The starting design was a 67-residue minibinder that laid its long first helix across a Pseudomonas NADPH-dependent FMN reductase-like domain-containing protein, with a loop and a second helix extending the interface. All structures and outcomes here were computed, not measured.

Target: MTHTLQLVLIHNSNQSNGVDTALVQWITAVVQDRSEFALSVVEPFDLRFIDDFSEQPGRRVCLRALAAADAYIVLVPARHLGYQHGLKVLMARWPEHLQGRPCSFVGYGTTTGGEDEVDELGCELLKLQAMPVGGYVKFAEIAERLEQGLGLEHFAQARVSMAQLLIQLAWWARALKDARAFSPLQKFA

Starting design: DSRERRREIFKRLLKLRKFYLEIIRKTYKAKGLPFEPPPFDVSDFFGSSHDEELEELLEEFLEEVEE

Folding the sequences together gives this model.
Amino acid sequence: MTHTLQLVLIHNSNQSNGVDTALVQWITAVVQDRSEFALSVVEPFDLRFIDDFSEQPGRRVCLRALAAADAYIVLVPARHLGYQHGLKVLMARWPEHLQGRPCSFVGYGTTTGGEDEVDELGCELLKLQAMPVGGYVKFAEIAERLEQGLGLEHFAQARVSMAQLLIQLAWWARALKDARAFSPLQKFA
Amino acid sequence: DSRERRREIFKRLLKLRKFYLEIIRKTYKAKGLPFEPPPFDVSDFFGSSHDEELEELLEEFLEEVEE
């Protein structure tokens, strides 16, 4: 009935612990079990060049994905100040690709699963008129659990939450896509 | 503190949600499509806690939208 929506997963693999890679694979599998989305996985910045955007390798490929995006998932490591800074730079550089798009989060690490970091990013996204949908999916203490041999299947509630989140994300992505195509979105004060 | 920040984020979210739903409603009306947004539940916001004040804000918001 509807055209496939473009979903962009934003992450950064500069962390050396492998958790980022495992979560990207998990998210990819959950999204691919559904038919609403075509997923693009992007790392929009190299943290070594965060303050010199002209030197970002892959910038053009990332920009094409952002320009085509109907919805976003942001993978958020707890207590990673460099990554948080990079996301703010990205948001300030291309706010037009975020405006009028729904967004959601997958937080991980420490006991909170990135709660404060997600709150901060959610606030920044609202200022840009992106639309955070639902709560967020979290993986508290995931590095420790993986070291103990616990796979991602031990986060059963996360899979349920992710499925529910994707349902909302698809509705909002379609609705806002149709609204943007119908007339330019007004600025919200 | 983090509770007050969450409340302020929630208020901004509700206002933006209302703003977008009105635009979508007009768009769907013009296209002859049914307007059936998904339900919103406070427990889905940030996912970690239930705040009685947030429930009151949500109830007022939902009552406004349904009218």
């Amino acid at each position: 009935m509807t055209h496939t929506l473009q979903l962009v997963l934003i992450h950064n693999s500069n962390q050396s612990n492998g958790v980022d890679t495992a979560l990207v694979q998990w998210i990819t599998a959950v999204v691919q079990d559904r038919s609403e989305f075509a997923l693009s996985v992007v790392e929009p910045f190299d943290l070594r060049f965060i303050d010199d955007f002209s030197e970002q390798p892959g910038r053009r490929v990332c920009l094409r994905a952002l320009a085509a995006a109907d919805a976003y998932i942001v993978l958020v490591p707890a207590r990673h100040l460099g990554y948080q800074h990079g996301l703010k730079v990205l948001m300030a550089r291309w706010p037009e690709h975020l405006q009028g798009r729904p967004c959601s989060f997958v937080g991980y690490g420490t006991t909170t699963g990135g709660e404060d970091e997600v709150d901060e990013l959610g606030c920044e996204l609202l200022k840009l008129q992106a639309m955070p949908v639902g709560g967020y999916v979290k993986f508290a203490e995931i590095a420790e659990r993986l070291e103990q041999g616990l796979g991602l299947e031990h986060f059963a509630q996360a899979r349920v939450s992710m499925a529910q989140l994707l349902i909302q994300l698809a509705w909002w992505a379609r609705a806002l896509k149709d609204a943007r195509a119908f007339s330019p979105l007004q600025k919200f004060a | 503190d983090s509770r007050e920040r969450r409340r302020e984020i929630f208020k901004r979210l509700l206002k933006l949600r209302k703003f977008y739903l009105e635009i979508i409603r007009k768009t769907y009306k013009a296209k002859g499509l049914p307007f059936e947004p998904p339900p919103f539940d406070v427990s889905d916001f940030f996912g970690s806690s239930h705040d009685e004040e947030l429930e009151e804000l949500l109830e007022e918001f939902l009552e406004e939208v349904e009218e």

Below, residues numbered up to 67 are the binder's, and higher numbers are the target's. Leu13 and Leu16 rested on Leu126 and Met131, Tyr20 hydrogen-bonded to the backbone of Gly100 and Gln129, and Leu21 and Ile24 met Trp171 and Trp172. In the second helix, Asp44 paired backbones with Gly135.

Trial 1 made Arg17Ile + Phe19Tyr + Asp44Leu + Phe45Leu. Arg17 had touched Met131 and Trp172, Phe19 lay on Phe188, and Asp44 and Phe45 bordered Gly134 and Gly135. Predicted affinity fell. Ile17 and Leu45 reached Val133, but Tyr19 lost its footing, perhaps outweighing those gains.

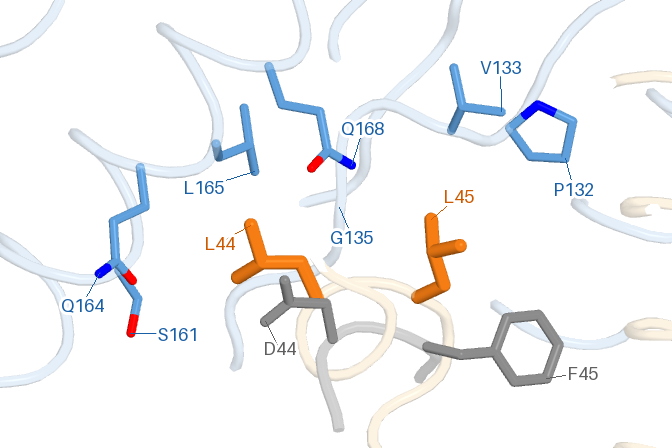
Asp44Leu and Phe45Leu near Val133 and Gly135, with old side chains gray, new ones orange and target residues blue. These views use one predicted model apiece and draw its polar contacts as dashes; a bond that most other predictions lack is treated as absent in the text.

Trial 2 tried Lys15Tyr + Leu16Asp + Pro37Met + Phe46Lys. Lys15 had touched Phe188, Leu16 nestled among Leu126, Met131 and Phe188, Pro37 met Trp171, and Phe46 met Asp119. This variant was expected to be a far weaker binder. None of the replacements made firm contact, and placing a charged aspartate in a hydrophobic patch was probably costly.

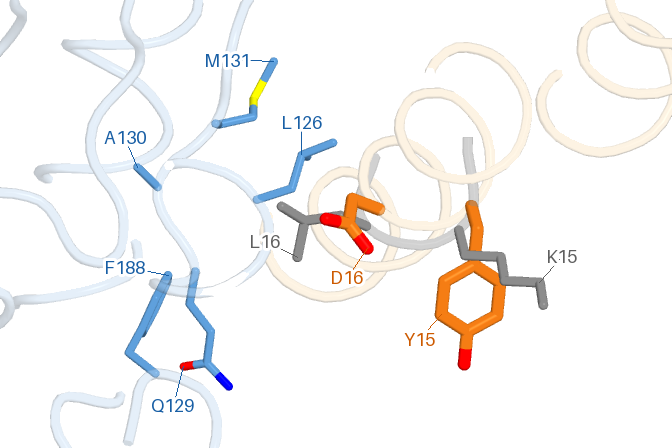
Leu16Asp and Lys15Tyr beside Leu126, Met131 and Phe188.

Trial 3 paired Glu36Lys + Phe45Tyr. Glu36, in the loop, had hydrogen-bonded to Trp171 through its backbone, while Phe45 grazed Gly134. The pair was predicted to be neutral. Lys36 kept that bond, and Tyr45 engaged Val133 and the Gly134 backbone without evident benefit, so the starting design stayed.

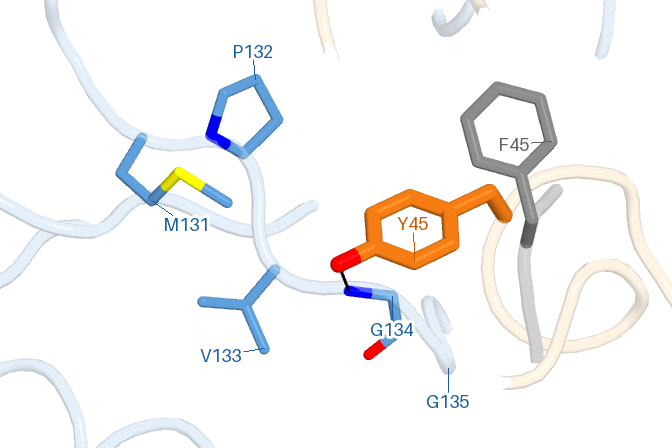
Phe45Tyr alongside Val133 and Gly134.

Trial 4 introduced Ser2Lys + Phe19Lys + Tyr28Arg + Ser49Val. Neither serine had a steady partner, whereas Phe19 lay against Gln186 and Phe188, and Tyr28 against Ala175. Predicted affinity rose, and all four substitutions entered the running best. Lys2 formed salt bridges with Glu115 and Asp116, as did the unchanged Arg5 with Glu120. Lys19 still touched Phe188 while hydrogen-bonding to Gln129 and the backbone of Phe188 and Ala189. Positive charge plausibly suited both the acidic helix and the target's C-terminus, though no substitution was tested alone.

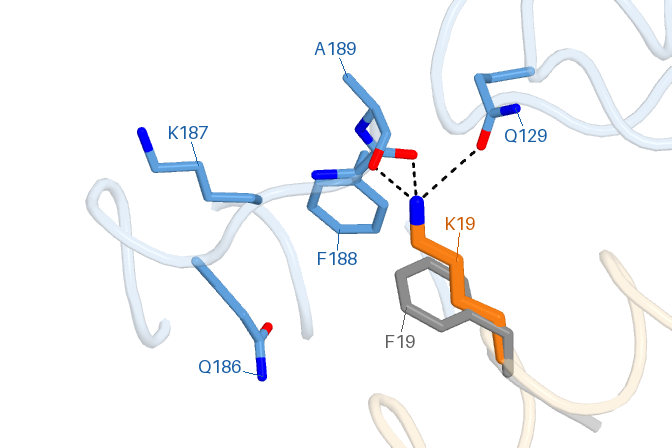
Phe19Lys with Gln129, Phe188 and Ala189.

Trial 5 applied Lys19Glu + Leu21Glu + Ile23Val + Lys31Leu. Lys19 and Ile23 had shared Phe188, Leu21 spanned Trp171 and Trp172, and Lys31 skimmed Asp178. The design underperformed in silico. Leu31 found Phe182, but Glu19 disengaged, Glu21 lost Trp171 and Val23 left Phe188. Glutamate cannot donate lysine's hydrogen bonds, which may explain part of the loss.

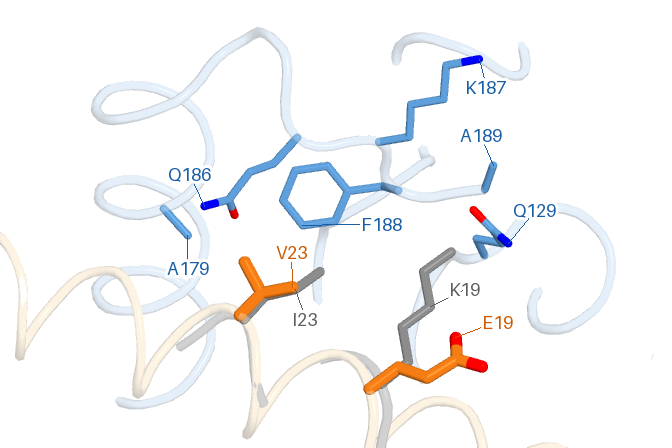
Lys19Glu and Ile23Val near Gln129, Ala179 and Phe188.

Trial 6 combined Arg6Glu + Ile9Asn + Ile24Trp + Thr27Met. Arg6 had salt bridges with Glu115 and Asp119, Ile9 touched Asp119 and Cys123, and Ile24 and Thr27 lined the target helix from Trp171 to Phe182. Predicted affinity was lower. Glu6 now faced Asp119, suggesting repulsion, while Trp24 lost Trp172 and Leu176, perhaps being too bulky to settle there.

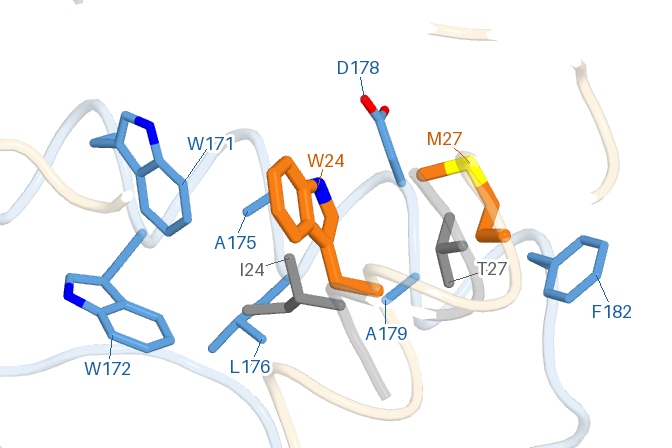
Ile24Trp and Thr27Met against Trp171, Ala175 and Phe182.

Trial 7 tested Lys29Arg + Glu36Lys. Lys29 had no lasting contact, and Glu36 held its backbone bond to Trp171. The pair was predicted to be deleterious. That bond disappeared, along with Pro37's contact with Trp171. Since Lys36 had kept the bond in trial 3, any effect on the loop seemed to depend on context.

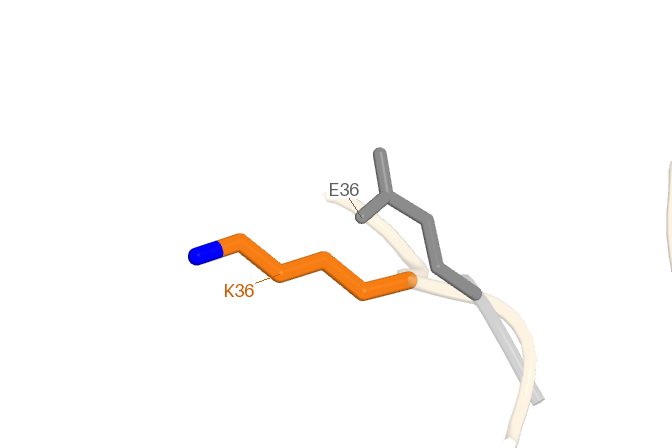
Glu36Lys, with no target residue close enough to draw.

Trial 8 used Glu36Lys + Phe45Val, altering the same loop position and a ring that by now lay on Val133 and Gly134. The result was expected to be a weaker binder. Lys36 only brushed Trp171, and Val45 made marginal contact, possibly because valine was too short to replace the ring.

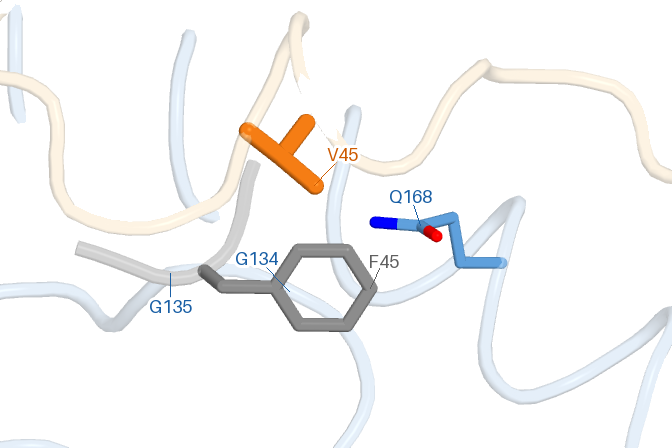
Phe45Val near Gly134 and Gly135, with the old binder laid onto the new pose.

Trial 9 made Leu13Glu + Ile24Val. Leu13 had touched Leu126, and Ile24 sat among Trp171, Trp172, Ala175 and Leu176. Predicted affinity dropped. Glu13 put a charge against hydrophobic Leu126, and Val24 retained only Ala175. Together with trial 6, this suggested that position 24 suited a side chain of isoleucine's size.

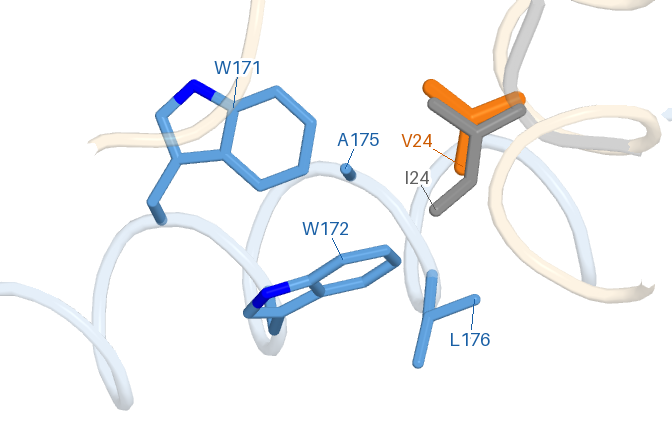
Ile24Val among Trp171, Trp172, Ala175 and Leu176.

Trial 10 changed the loop with Glu36Lys + Asp41Ser. Glu36 had its backbone bond to Trp171, and Asp41 had no regular partner. This design outperformed the running best in silico and replaced it. Lys36 kept the bond, Ser41 stayed free, and Phe45 gained Tyr136. These contacts hardly explain the gain, although removing negative charge or altering loop flexibility might have helped.

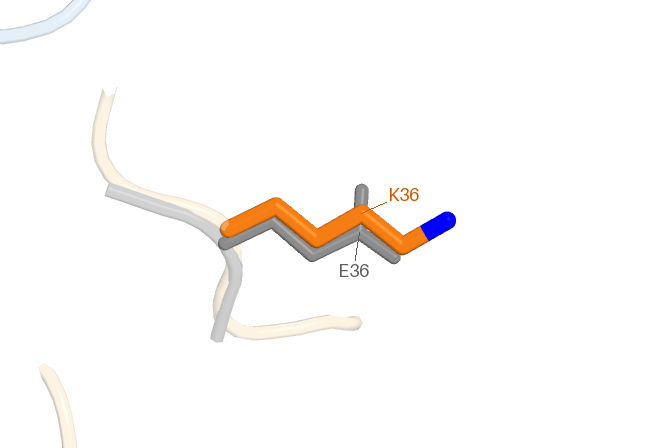
Glu36Lys, with no target residue within drawing range.

Trial 11 brought Ile9His + Tyr20Thr + Ile23Glu + Phe45Val. Ile9 had touched Asp119 and Cys123, Tyr20 bonded to Gly100 and Gln129, Ile23 met Phe188, and Phe45 covered Pro132, Val133, Gly134 and Tyr136. Predicted affinity fell sharply. Glu23 bonded to Gln186, but Thr20 lost the tyrosine's hydrogen bonds and Val45 held only Gly134. The smaller side chains probably lacked the rings' reach.

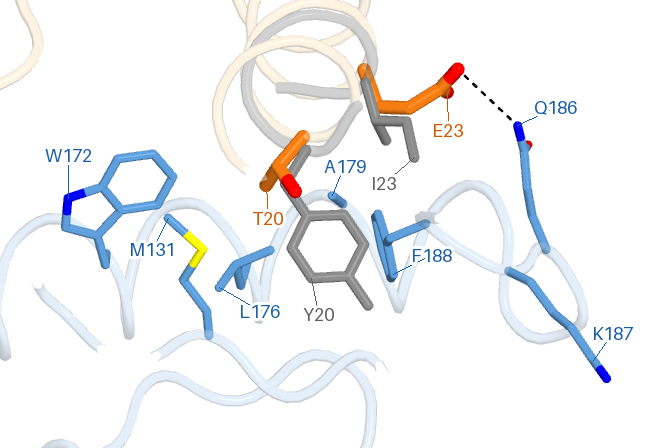
Tyr20Thr and Ile23Glu near Trp172, Leu176 and Gln186.

Trial 12 tried Leu16Met + Phe40Asn + Asp44Tyr + Phe46Ser. Leu16 had contacted Leu126, Gln129 and Met131, Phe40 grazed Gln168, Asp44 paired backbones with Gly135 and Tyr136, and Phe46 leaned on Asp119. The set was predicted to be strongly deleterious. Met16 lost Met131, Tyr44 lost Tyr136, and Asn40 and Ser46 were detached, so several losses may have added up.

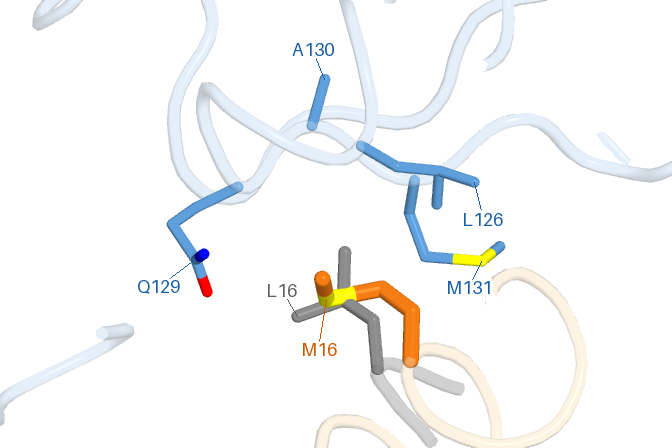
Leu16Met beside Leu126, Gln129 and Met131.

Trial 13 introduced Lys2Trp + Lys19Ser + Ile23Tyr + Phe45Leu. Lys2 had paired with Glu115 and Asp116, Lys19 bonded to Gln129 and Ala189, Ile23 touched Phe188, and Phe45 covered the loop around Val133. Predicted affinity was much lower. Tyr23 hydrogen-bonded to the backbone of Ala179, Arg180 and Ser183, but the lysines' polar interactions vanished and Leu45 shifted to Phe105. The new bonds apparently could not compensate.

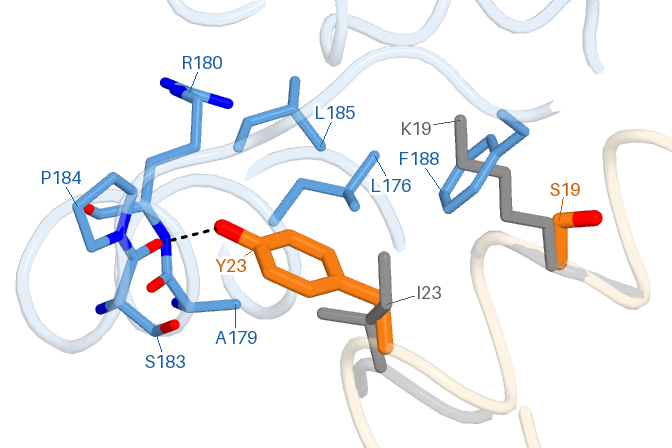
Ile23Tyr and Lys19Ser with Ala179, Arg180, Ser183 and Phe188.

Trial 14 tested Arg12Glu + Ser48Asp. Arg12 had only skirted Cys123, Leu126 and Lys127, and Ser48 had no stable contact. Predicted affinity was essentially unchanged, and the running best stood. Both acids remained peripheral, which probably explained the tolerance. Arg6 lost its salt bridge to Asp119 but also left the like-charged Lys138.

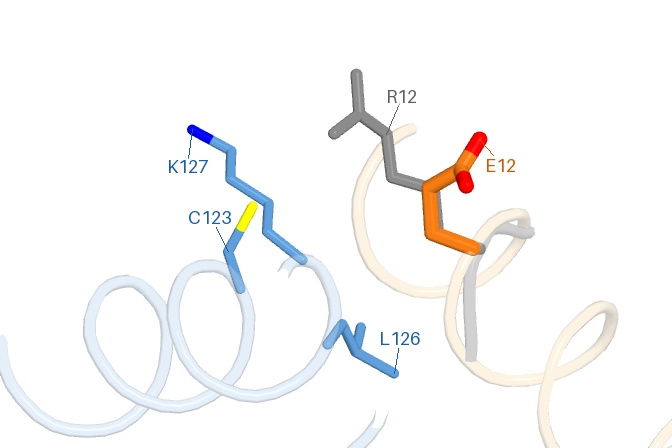
Arg12Glu near Cys123, Leu126 and Lys127.

Trial 15 paired Phe45Val + His50Lys. Phe45 had lain along the target loop from Pro132 to Tyr136, while His50 lacked a steady partner. The variant underperformed by a wide margin in silico. Val45 scarcely reached the loop, Lys50 stayed unengaged, and the Arg5 salt bridge and Lys36 backbone bond were lost. Removing the ring was the likelier cause, though His50Lys could have contributed.

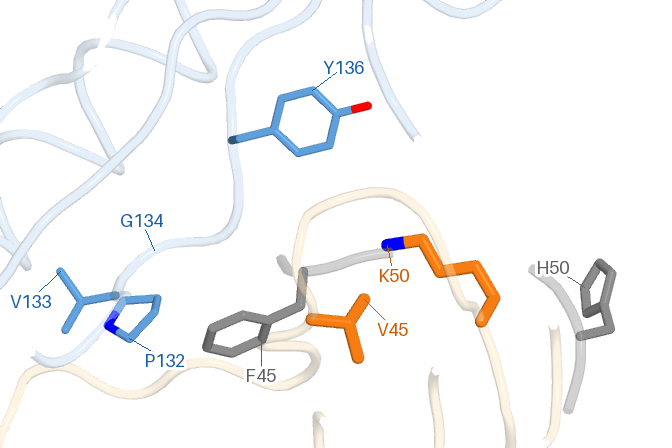
Phe45Val and His50Lys, shown with Pro132, Val133, Gly134 and Tyr136.

The overall best came from trial 10 and carried Ser2Lys + Phe19Lys + Tyr28Arg + Glu36Lys + Asp41Ser + Ser49Val. Its interface was modelled confidently, and it was expected to be a far stronger binder than the start.

Final design: DKRERRREIFKRLLKLRKKYLEIIRKTRKAKGLPFKPPPFSVSDFFGSVHDEELEELLEEFLEEVEE

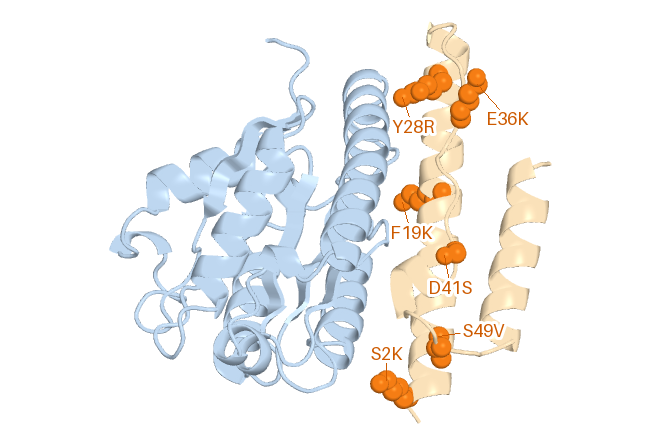
The final complex, with the target pale blue, the binder pale orange and side chains that differ from the start as orange spheres.

For this target, the predictions favored positive side chains at binder positions 2, 5 and 6, facing the acidic stretch from Glu115 to Glu120, and lysine at 19, near the C-terminus. They favored aliphatic residues at 13, 16, 21 and 24 against Leu126, Met131, Trp171 and Trp172, with tyrosine at 20 for both packing and hydrogen bonding. Along the Pro132 to Tyr136 loop, they preferred backbone pairing at 44 and an aromatic ring at 45. Although substitutions always came in groups, the predictions argued against acids at 6, 19 or those aliphatic positions, against resizing Ile24, and against giving up the rings at 20, 45 and 46.